# Substitutions in a nanobody against a Capnocytophaga DUF2750 protein

The target is a DUF2750 domain-containing protein from Capnocytophaga, and the sequence used here may be a single domain of it. The site combines a helical surface of mixed hydrophobic and acidic character with neighbouring strands and loops.

Target sequence: MLQNSSTIDARYEHFISKVVQTQIIYTLEDKQGVAICGSNDFELDGEPVPVLLFWSDKVLANACKVEEWASYDVKEVPLNEFMENWCLGMYDDEVVSGIEFDANLFGREESPLQLLEDLIGEIKSTKATISFKQFKSVADMESYLSEIGDTLN

Starting nanobody (VHH): QVQLQESGGGLVQPGSSLRLSCAASGFTFWVHEMHWVRQAPGKGPEWVSSISGDGDTTNYATSVKGRFSISRDNPSKTLYLQMNSLRPEDSAVYYCARRNYYNSSDSVEALPYRGQGTQVTVSS

Co-folded model of the target and the binder:
């Protein structure tokens, strides 16, 4: 059952909708950290960019507990923490997100800033309530994302 | 990119106090949990303390609880460690580190050090 590009995009859109509704993101972790793989789409200095894996559903995450991840556990990450800590940390570290991967590791790879923009868009369109610890509001985060598009590094 | 620069170390006598500073740049300082780690000669790195992005949650290793105080000033992008009642066993190079949320928080090896560290030596 190979996914095609329209199926991958549909699963990505489902992820965005579902996690805004539930406000919970799932990943896999062990004692050393969360599950990562090499990017199919992005390289840095001739090496695949690291991809961190996230799911909207515990069942999907469990389906990926194979091979080197067989002993991993499903970890819940609150959406507010995911947005303000994980995504910005991934941006700073030049790693990307893998969204709704299947057991063959097919899924949408997306930059953390674009992922944040998509989550903000869904929160605004559904008028979901979310509270942040660092940002004052979704609008405050959106303004910050516009500013870091002009990074001085 | 991410840059961290430690300062404020020195040679002091037991019972003295020191305040370490860590200047941060190249990342969104105020959203990230920050840590102090130390390394004595011939030993592996030892986690010392952590502080949440907003500064409201602090944690300490049992070896320093009650003597050390971590703080941060987000407008100036600076992390601090106030060290009181210093002991010879506190002698080490001290490093600040930003938390990597996708690595285990229990592993000090998972905390990337970005500066040269600052030497603290406590001897009579």
């Amino acid at each position: 059952m190979l996914q095609n590009s329209s199926t991958i995009d549909a699963r990505y859109e489902h992820f965005i909708s579902k996690v805004v509704q539930t406000q919970i993101i799932y990943t896999l972790e062990d004692k050393q950290g969360v599950a990562i793989c090499g990017s199919n789409d992005f390289e840095l200095d001739g090496e695949p960019v690291p991809v961190l894996l996230f799911w909207s559903d515990k069942v999907l995450a469990n389906a990926c507990k194979v091979e080197e991840w067989a002993s991993y556990d499903v970890k819940e990450v609150p959406l507010n923490e995911f947005m303000e800590n994980w995504c910005l940390g991934m941006y700073d570290d030049e790693v990307v997100s893998g969204i709704e991967f299947d057991a063959n590791l097919f899924g949408r790879e997306e930059s953390p800033l674009q992922l944040l923009e998509d989550l903000i868009g869904e929160i605004k369109s559904t008028k979901a309530t979310i509270s942040f610890k660092q940002f004052k509001s979704v609008a405050d985060m959106e303004s910050y994302l516009s500013e870091i598009g002009d990074t001085l590094n | 990119q991410v840059q961290l620069q430690e300062s404020g170390g020195g040679l002091v006598q037991p019972g003295s106090s020191l305040r370490l500073s860590c200047a941060a740049s190249g990342f969104t300082f105020w959203v990230h949990e920050m840590h102090w780690v130390r390394q004595a000669p011939g030993k592996g790195p030892e986690w010392v303390s952590s502080i949440s992005g907003d500064g409201d949650t602090t944690n300490y290793a049992t070896s320093v609880k009650g003597r050390f105080s971590i703080s941060r000033d987000n407008p100036s992008k600076t992390l601090y460690l106030q060290m009181n009642s210093l002991r010879p066993e506190d002698s080490a190079v001290y490093y600040c580190a930003r938390r990597n949320y996708y690595n285990s928080s229990d592993s000090v090896e998972a905390l990337p050090y970005r500066g040269q560290g600052t030497q603290v030596t406590v001897s009579s």

Residues are numbered sequentially along each chain, not by an antibody scheme. All structures and outcomes here are computed, and nothing has been measured in a lab.

At the start, the binder's CDR1 lies against target Asn85, Leu88, Asp92, Gln134, Phe135 and Tyr144. Its CDR3 meets the same helical stretch at Asn85, Trp86, Asp92 and Asp93, and extends to Val34 and Leu52. Each mutant is made from, and compared with, the best design so far, called the reference.

## F27Y/W30Q

The CDR1 pair F27Y/W30Q is predicted to be harmless, with no gain either. Binder Tyr27 rests against target Asp92 just as the phenylalanine does. Binder Gln30 keeps the tryptophan's contact with target Gln134 but gives up Phe135. Elsewhere, some packing on the helix is gained while backbone hydrogen bonds are lost, so the changes may cancel. The starting design remains the reference.

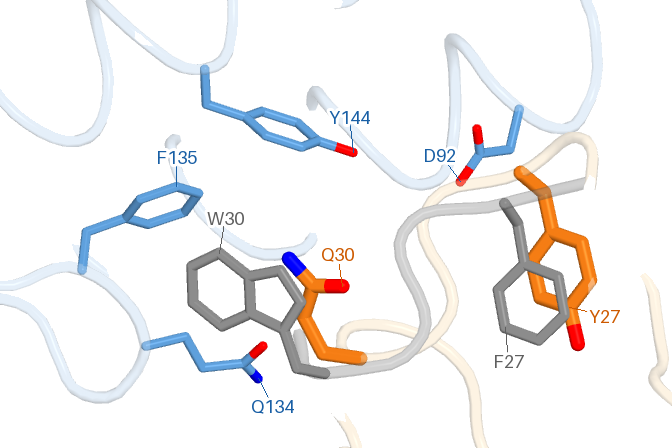
F27Y/W30Q, with old side chains in gray, new ones in orange, and target Asp92, Gln134, Phe135 and Tyr144 in blue. The close-ups each come from a single predicted structure, whose polar contacts are dashed; the text counts only contacts that most of the models share.

## V31R

V31R, also in CDR1, is expected to hurt. Binder Val31 sits against target Leu88 and Gln134, and its backbone hydrogen-bonds to Asn85. The mutant cannot be placed reliably on the target, so its contacts are unknown. A long, charged side chain is plausibly hard to fit so close to the helix. Valine stays.

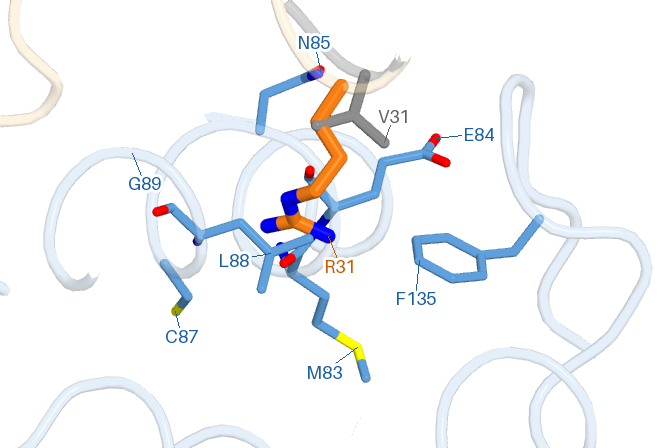
V31R overlaid on the reference pose, near target Glu84, Asn85, Leu88 and Phe135.

## D54F/R98M

Making D54F/R98M is predicted to be harmful. In the reference, Asp54 of CDR2 only grazes target Lys133 and Gln134, while Arg98 of CDR3 forms salt bridges with target Asp92 and Asp93. The mutant has no trustworthy modelled position. Losing the positive charge opposite that acidic pair is the likelier cause, but neither substitution is tested alone. Both are dropped.

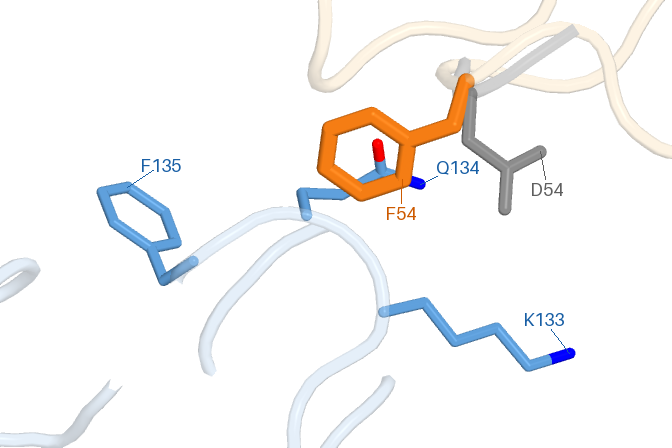
D54F overlaid on the reference pose, beside target Lys133, Gln134 and Phe135.

## Y101F

Y101F removes a hydroxyl from CDR3 and is expected to help a great deal. Binder Tyr101 contacts target Asn85 and Trp86. Phe101 keeps those, adds Gly89 and Met90, and hydrogen-bonds through its backbone to Asp93. The whole binder shifts, rearranging CDR1 contacts and losing the hydrogen bond from binder Thr28 to target Tyr144.

The likely explanation is that the bare ring can settle into a nonpolar patch where a hydroxyl would be cramped or costly to bury. This mutant becomes the reference.

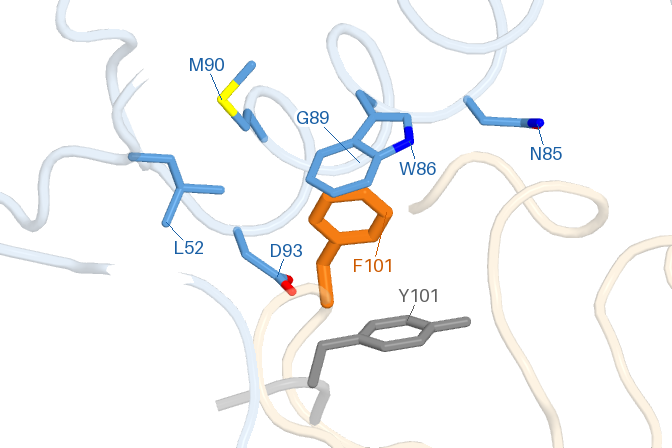
Y101F, with the earlier binder overlaid on the new pose, among target Asn85, Trp86, Gly89, Met90 and Asp93.

## F101Q

A polar side chain at the same position, F101Q, is expected to hurt. Binder Gln101 still touches target Trp86 and Gly89, keeps the backbone bond to Asp93, and adds hydrogen bonds to the backbone of Trp86 and Met90. It loses the ring's packing against Asn85 and Met90. New hydrogen bonds must repay the cost of stripping water from an amide, and these apparently cannot replace the ring. Phe101 is retained.

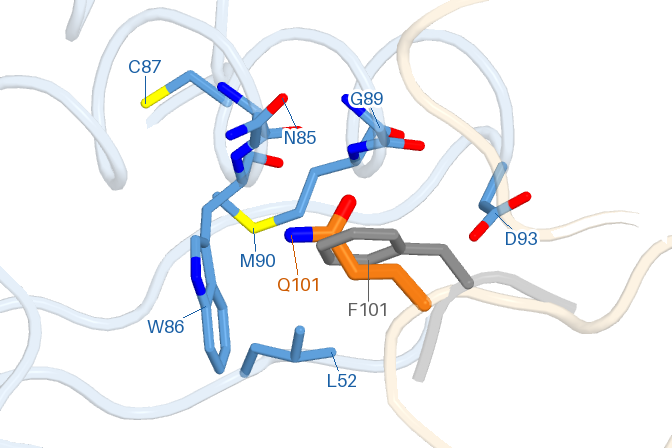
F101Q beside target Asn85, Trp86, Gly89, Met90 and Asp93.

## F101K

F101K is predicted to be harmful. Binder Lys101 retains only the backbone hydrogen bond to target Asp93, losing the packing against Asn85, Trp86, Gly89 and Met90, and the binder moves. Although acidic residues lie nearby, the lysine forms no salt bridge, which suggests that the immediate nonpolar surroundings matter more than the region's charge. The reference is unchanged.

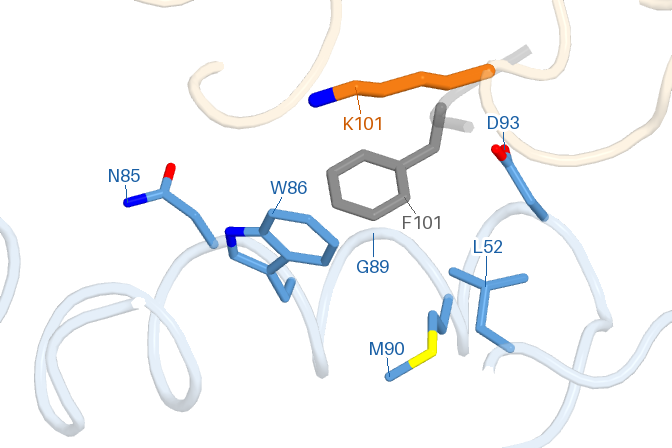
F101K with target Leu52, Trp86, Gly89, Met90 and Asp93.

## S104Y

Further along CDR3, S104Y is predicted to be helpful. Binder Ser104 uses both its backbone and its side chain to hydrogen-bond to the backbone of target Gln32. Tyr104 preserves the backbone pairing, lies along target Glu29, Lys31, Gln32, Gly33 and Val34, and hydrogen-bonds to Glu29. Binder Thr28 also regains its bond to target Tyr144.

Tyrosine probably suits this spot because its ring covers loop surface that serine cannot reach, while its hydroxyl has a carboxylate to pair with. The reference now carries Y101F/S104Y.

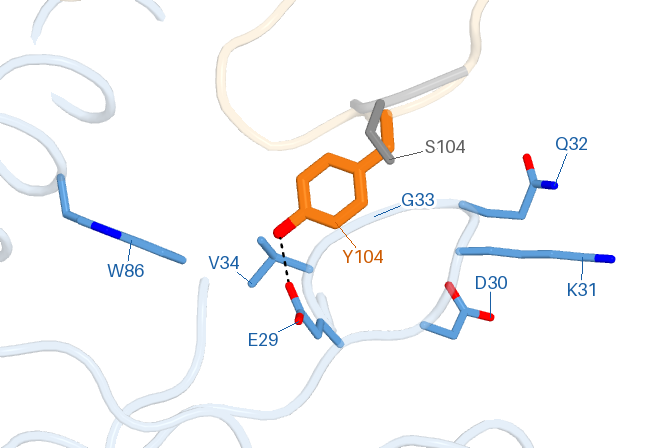
S104Y alongside target Glu29, Lys31, Gln32, Gly33 and Val34.

## T28S/S105Y

T28S/S105Y is expected to make little difference. In CDR1, Ser28 keeps the backbone bond to target Asp92 and the hydrogen bond to Tyr144, but loses threonine's side-chain bond to Asp92 and its packing against Tyr144. In CDR3, Tyr105 leans on target Gln32, which the serine hardly reaches. A small loss may offset a small gain, or neither may matter. The pair is not carried forward.

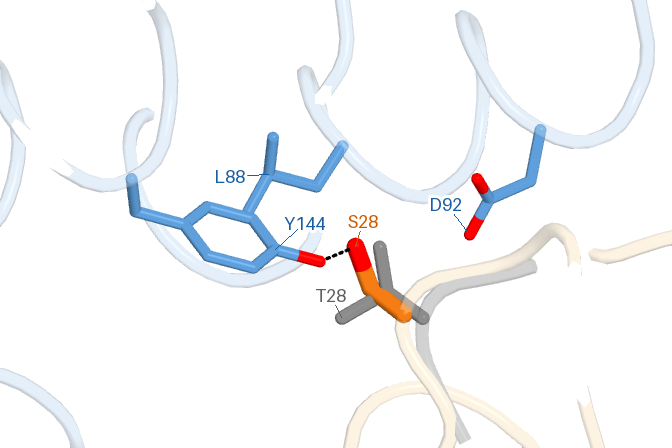
T28S near target Leu88, Asp92 and Tyr144.

## V31A

Trimming CDR1 with V31A is expected to hurt. Binder Ala31 touches target Asn85 as valine does, and the mutant even gains contacts elsewhere, including a salt bridge from binder Asp54 to target Lys133. The contacts do not explain this result. The reference keeps Val31.

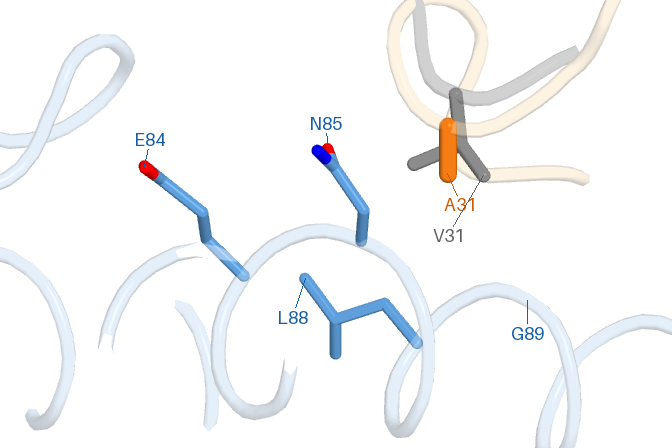
V31A beside target Glu84, Asn85, Leu88 and Gly89.

## N100F

The CDR3 substitution N100F is predicted to be harmless but no improvement. Binder residue 100 lies against target Asp93 whether it is asparagine or phenylalanine. The ring finds no new partner, which may be why the added hydrophobic bulk earns nothing. Asn100 stays.

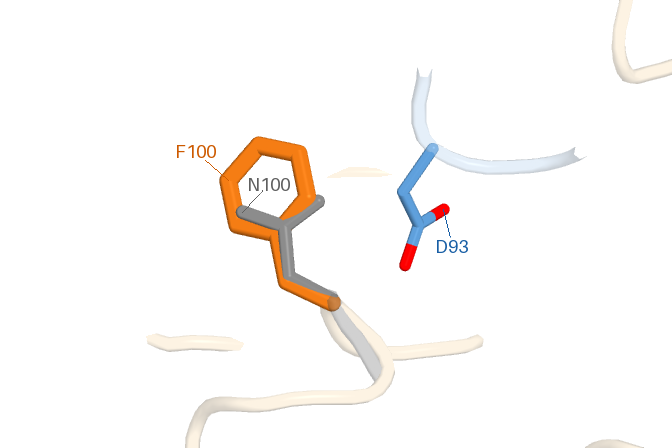
N100F next to target Asp93.

## F101P

F101P is predicted to be very harmful. Binder Pro101 loses the ring's contacts with target Trp86 and Gly89, and merely touches Asp93 instead of hydrogen-bonding to it. Neighbouring binder Asn100 also loses contact with Asp93. Proline has no backbone NH and restricts loop geometry, so it probably damages the side-chain fit and the backbone anchor together. It is discarded.

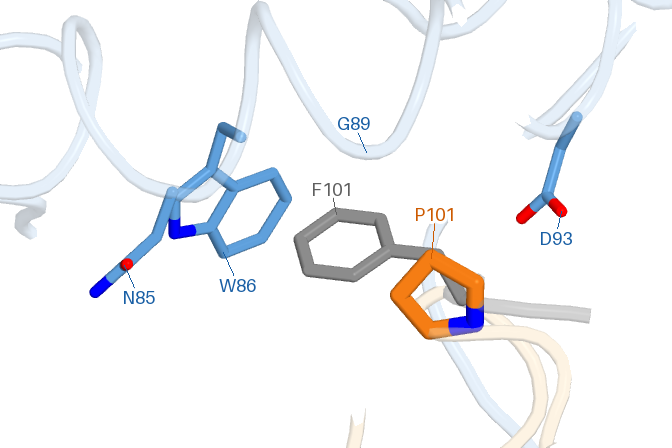
F101P among target Asn85, Trp86, Gly89 and Asp93.

## W30Q

On its own in the current reference, W30Q is expected to hurt. Binder Trp30 spans target Gln134 and Phe135, whereas glutamine reaches only Gln134, so the lost aromatic contact is a reasonable suspect. The same substitution appears harmless alongside F27Y in the starting design. Either Tyr27 compensates there, or Trp30 matters more once CDR3 has changed. The tryptophan is kept.

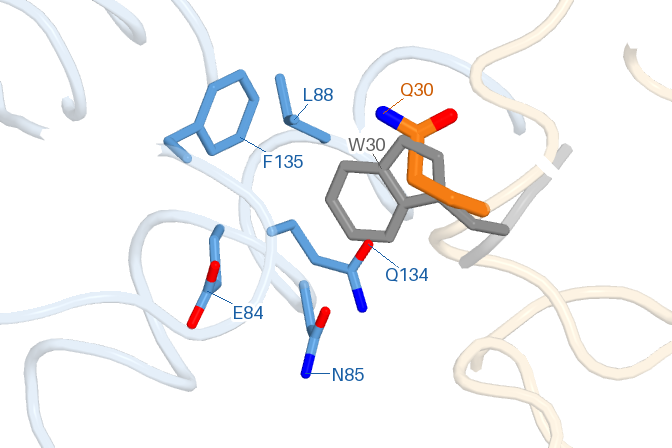
W30Q near target Asn85, Leu88, Gln134 and Phe135.

## W30I

An aliphatic replacement, W30I, is predicted to be harmful. Binder Ile30 likewise holds target Gln134 and loses Phe135. Binder Val31 gains contact with target Leu88, while binder Asn100 loses target Asp93. Hydrophobicity alone seems insufficient here, and the reach of the broad indole ring may be what counts. The reference stands.

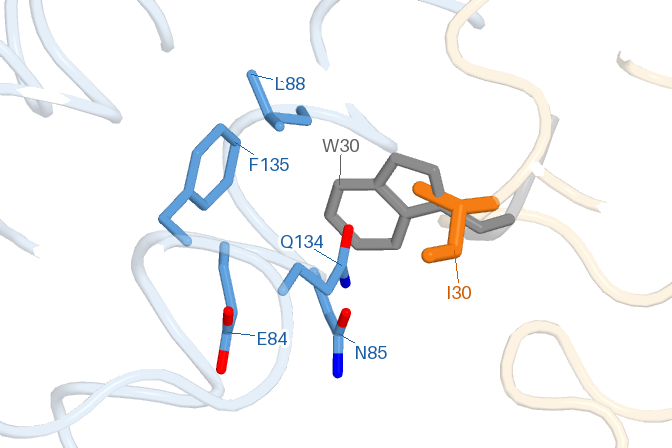
W30I near target Asn85, Leu88, Gln134 and Phe135.

## H32Y/N103D

Together, H32Y/N103D are expected to help. In CDR1, His32 touches and hydrogen-bonds to target Asp92. The longer Tyr32 lies across Asp92 and Asp93, and hydrogen-bonds to Asp93 and the backbone of Gly89. In CDR3, residue 103 only brushes target Gln32 before and after. Binder Trp30 also gains a hydrogen bond to target Asn85, and binder Tyr102 gains contact with Asp93.

The contacts point toward Tyr32, but without either single mutant the credit belongs to the pair. Both substitutions enter the reference.

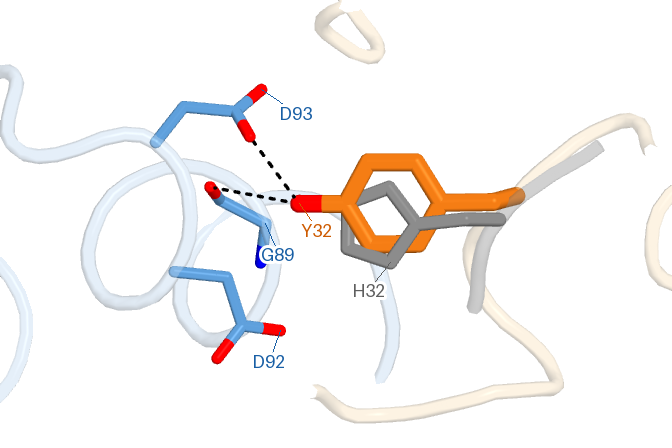
H32Y beside target Gly89, Asp92 and Asp93.

## F101I

F101I is expected to hurt. In this reference, binder Phe101 contacts target Leu52, Trp86, Gly89 and Met90. Isoleucine keeps Trp86, Gly89 and the backbone bond to Asp93, but misses Leu52 and Met90. Adjacent binder Tyr102 also loses contact with target Val34 and Asp93. A shorter, branched side chain seems to underfill the patch, so Phe101 stays.

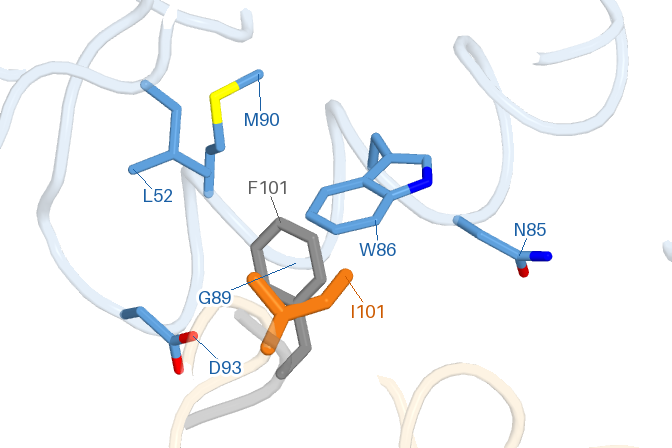
F101I among target Leu52, Trp86, Gly89, Met90 and Asp93.

## F27P/F101Y

The combination F27P/F101Y is predicted to be strongly harmful. Binder Pro27 keeps the contact with target Asp92, and adds Ile148 and a backbone bond to Tyr144, while binder Thr28 loses its own bond to Tyr144. Binder Tyr101 touches target Glu81 and Trp86, giving up Leu52, Gly89, Met90 and the backbone bond to Asp93.

This agrees with the isolated Y101F result and suggests that the hydroxyl keeps the ring out of the nonpolar patch, though the proline may contribute too. Neither substitution is kept.

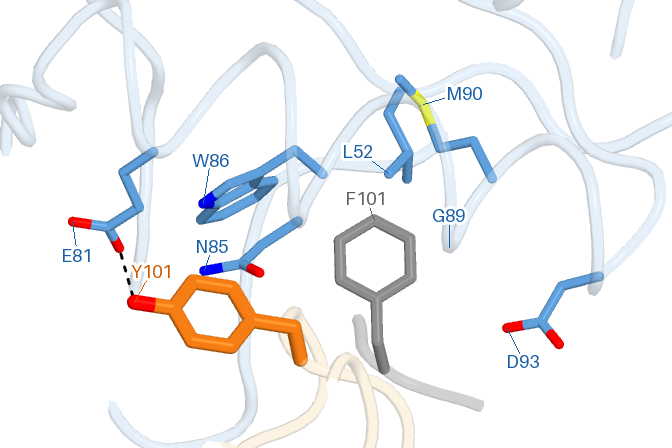
F101Y with target Leu52, Glu81, Trp86, Gly89, Met90 and Asp93.

## The resulting design

The best design overall is H32Y/Y101F/N103D/S104Y. It is predicted to be far better than the starting nanobody, and its interface is modelled with confidence.

Final sequence: QVQLQESGGGLVQPGSSLRLSCAASGFTFWVYEMHWVRQAPGKGPEWVSSISGDGDTTNYATSVKGRFSISRDNPSKTLYLQMNSLRPEDSAVYYCARRNFYDYSDSVEALPYRGQGTQVTVSS

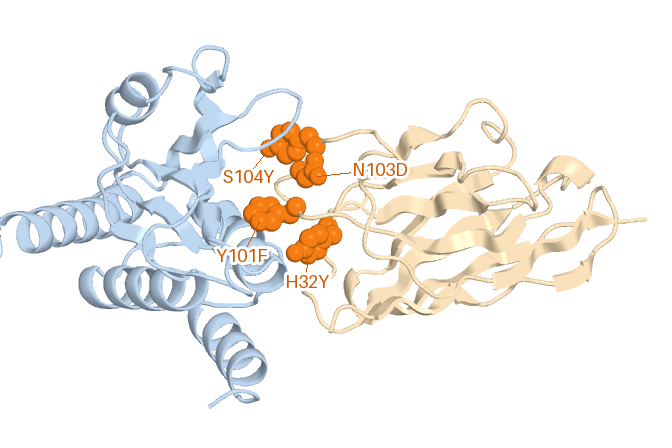
The final complex, with the target in pale blue, the binder in pale orange, and the H32Y/Y101F/N103D/S104Y side chains as orange spheres.

## What this target wants from a binder

Above all, the predictions favor phenylalanine at binder position 101, with its ring against target Leu52, Trp86, Gly89 and Met90 and its backbone bonded to Asp93. They also favor tyrosine at binder position 104, covering the target from Glu29 to Val34. A hydroxyl thus appears welcome beside Glu29 and unwelcome in the nonpolar patch. Between these positions, binder Tyr102 pairs with the backbone of target Val34 and contacts Ile36, Leu52 and Val95, although it is never varied.

Around target Asp92 and Asp93, the favored design supplies hydrogen-bond donors and a positive charge through binder Thr28, Tyr32 and Arg98, none of which is tested alone. Elsewhere in CDR1, the predictions prefer a large aromatic at position 30, reaching target Phe135, and valine at 31.

They argue against polar, charged or aliphatic residues at binder position 101, and especially against tyrosine or proline there. They also disfavor shrinking Trp30, putting alanine or arginine at 31 and, less certainly, removing the charge of Arg98. Extra rings at binder positions 100 and 105 show no evident benefit, so added bulk seems to pay only where it meets a broad, chemically matching surface.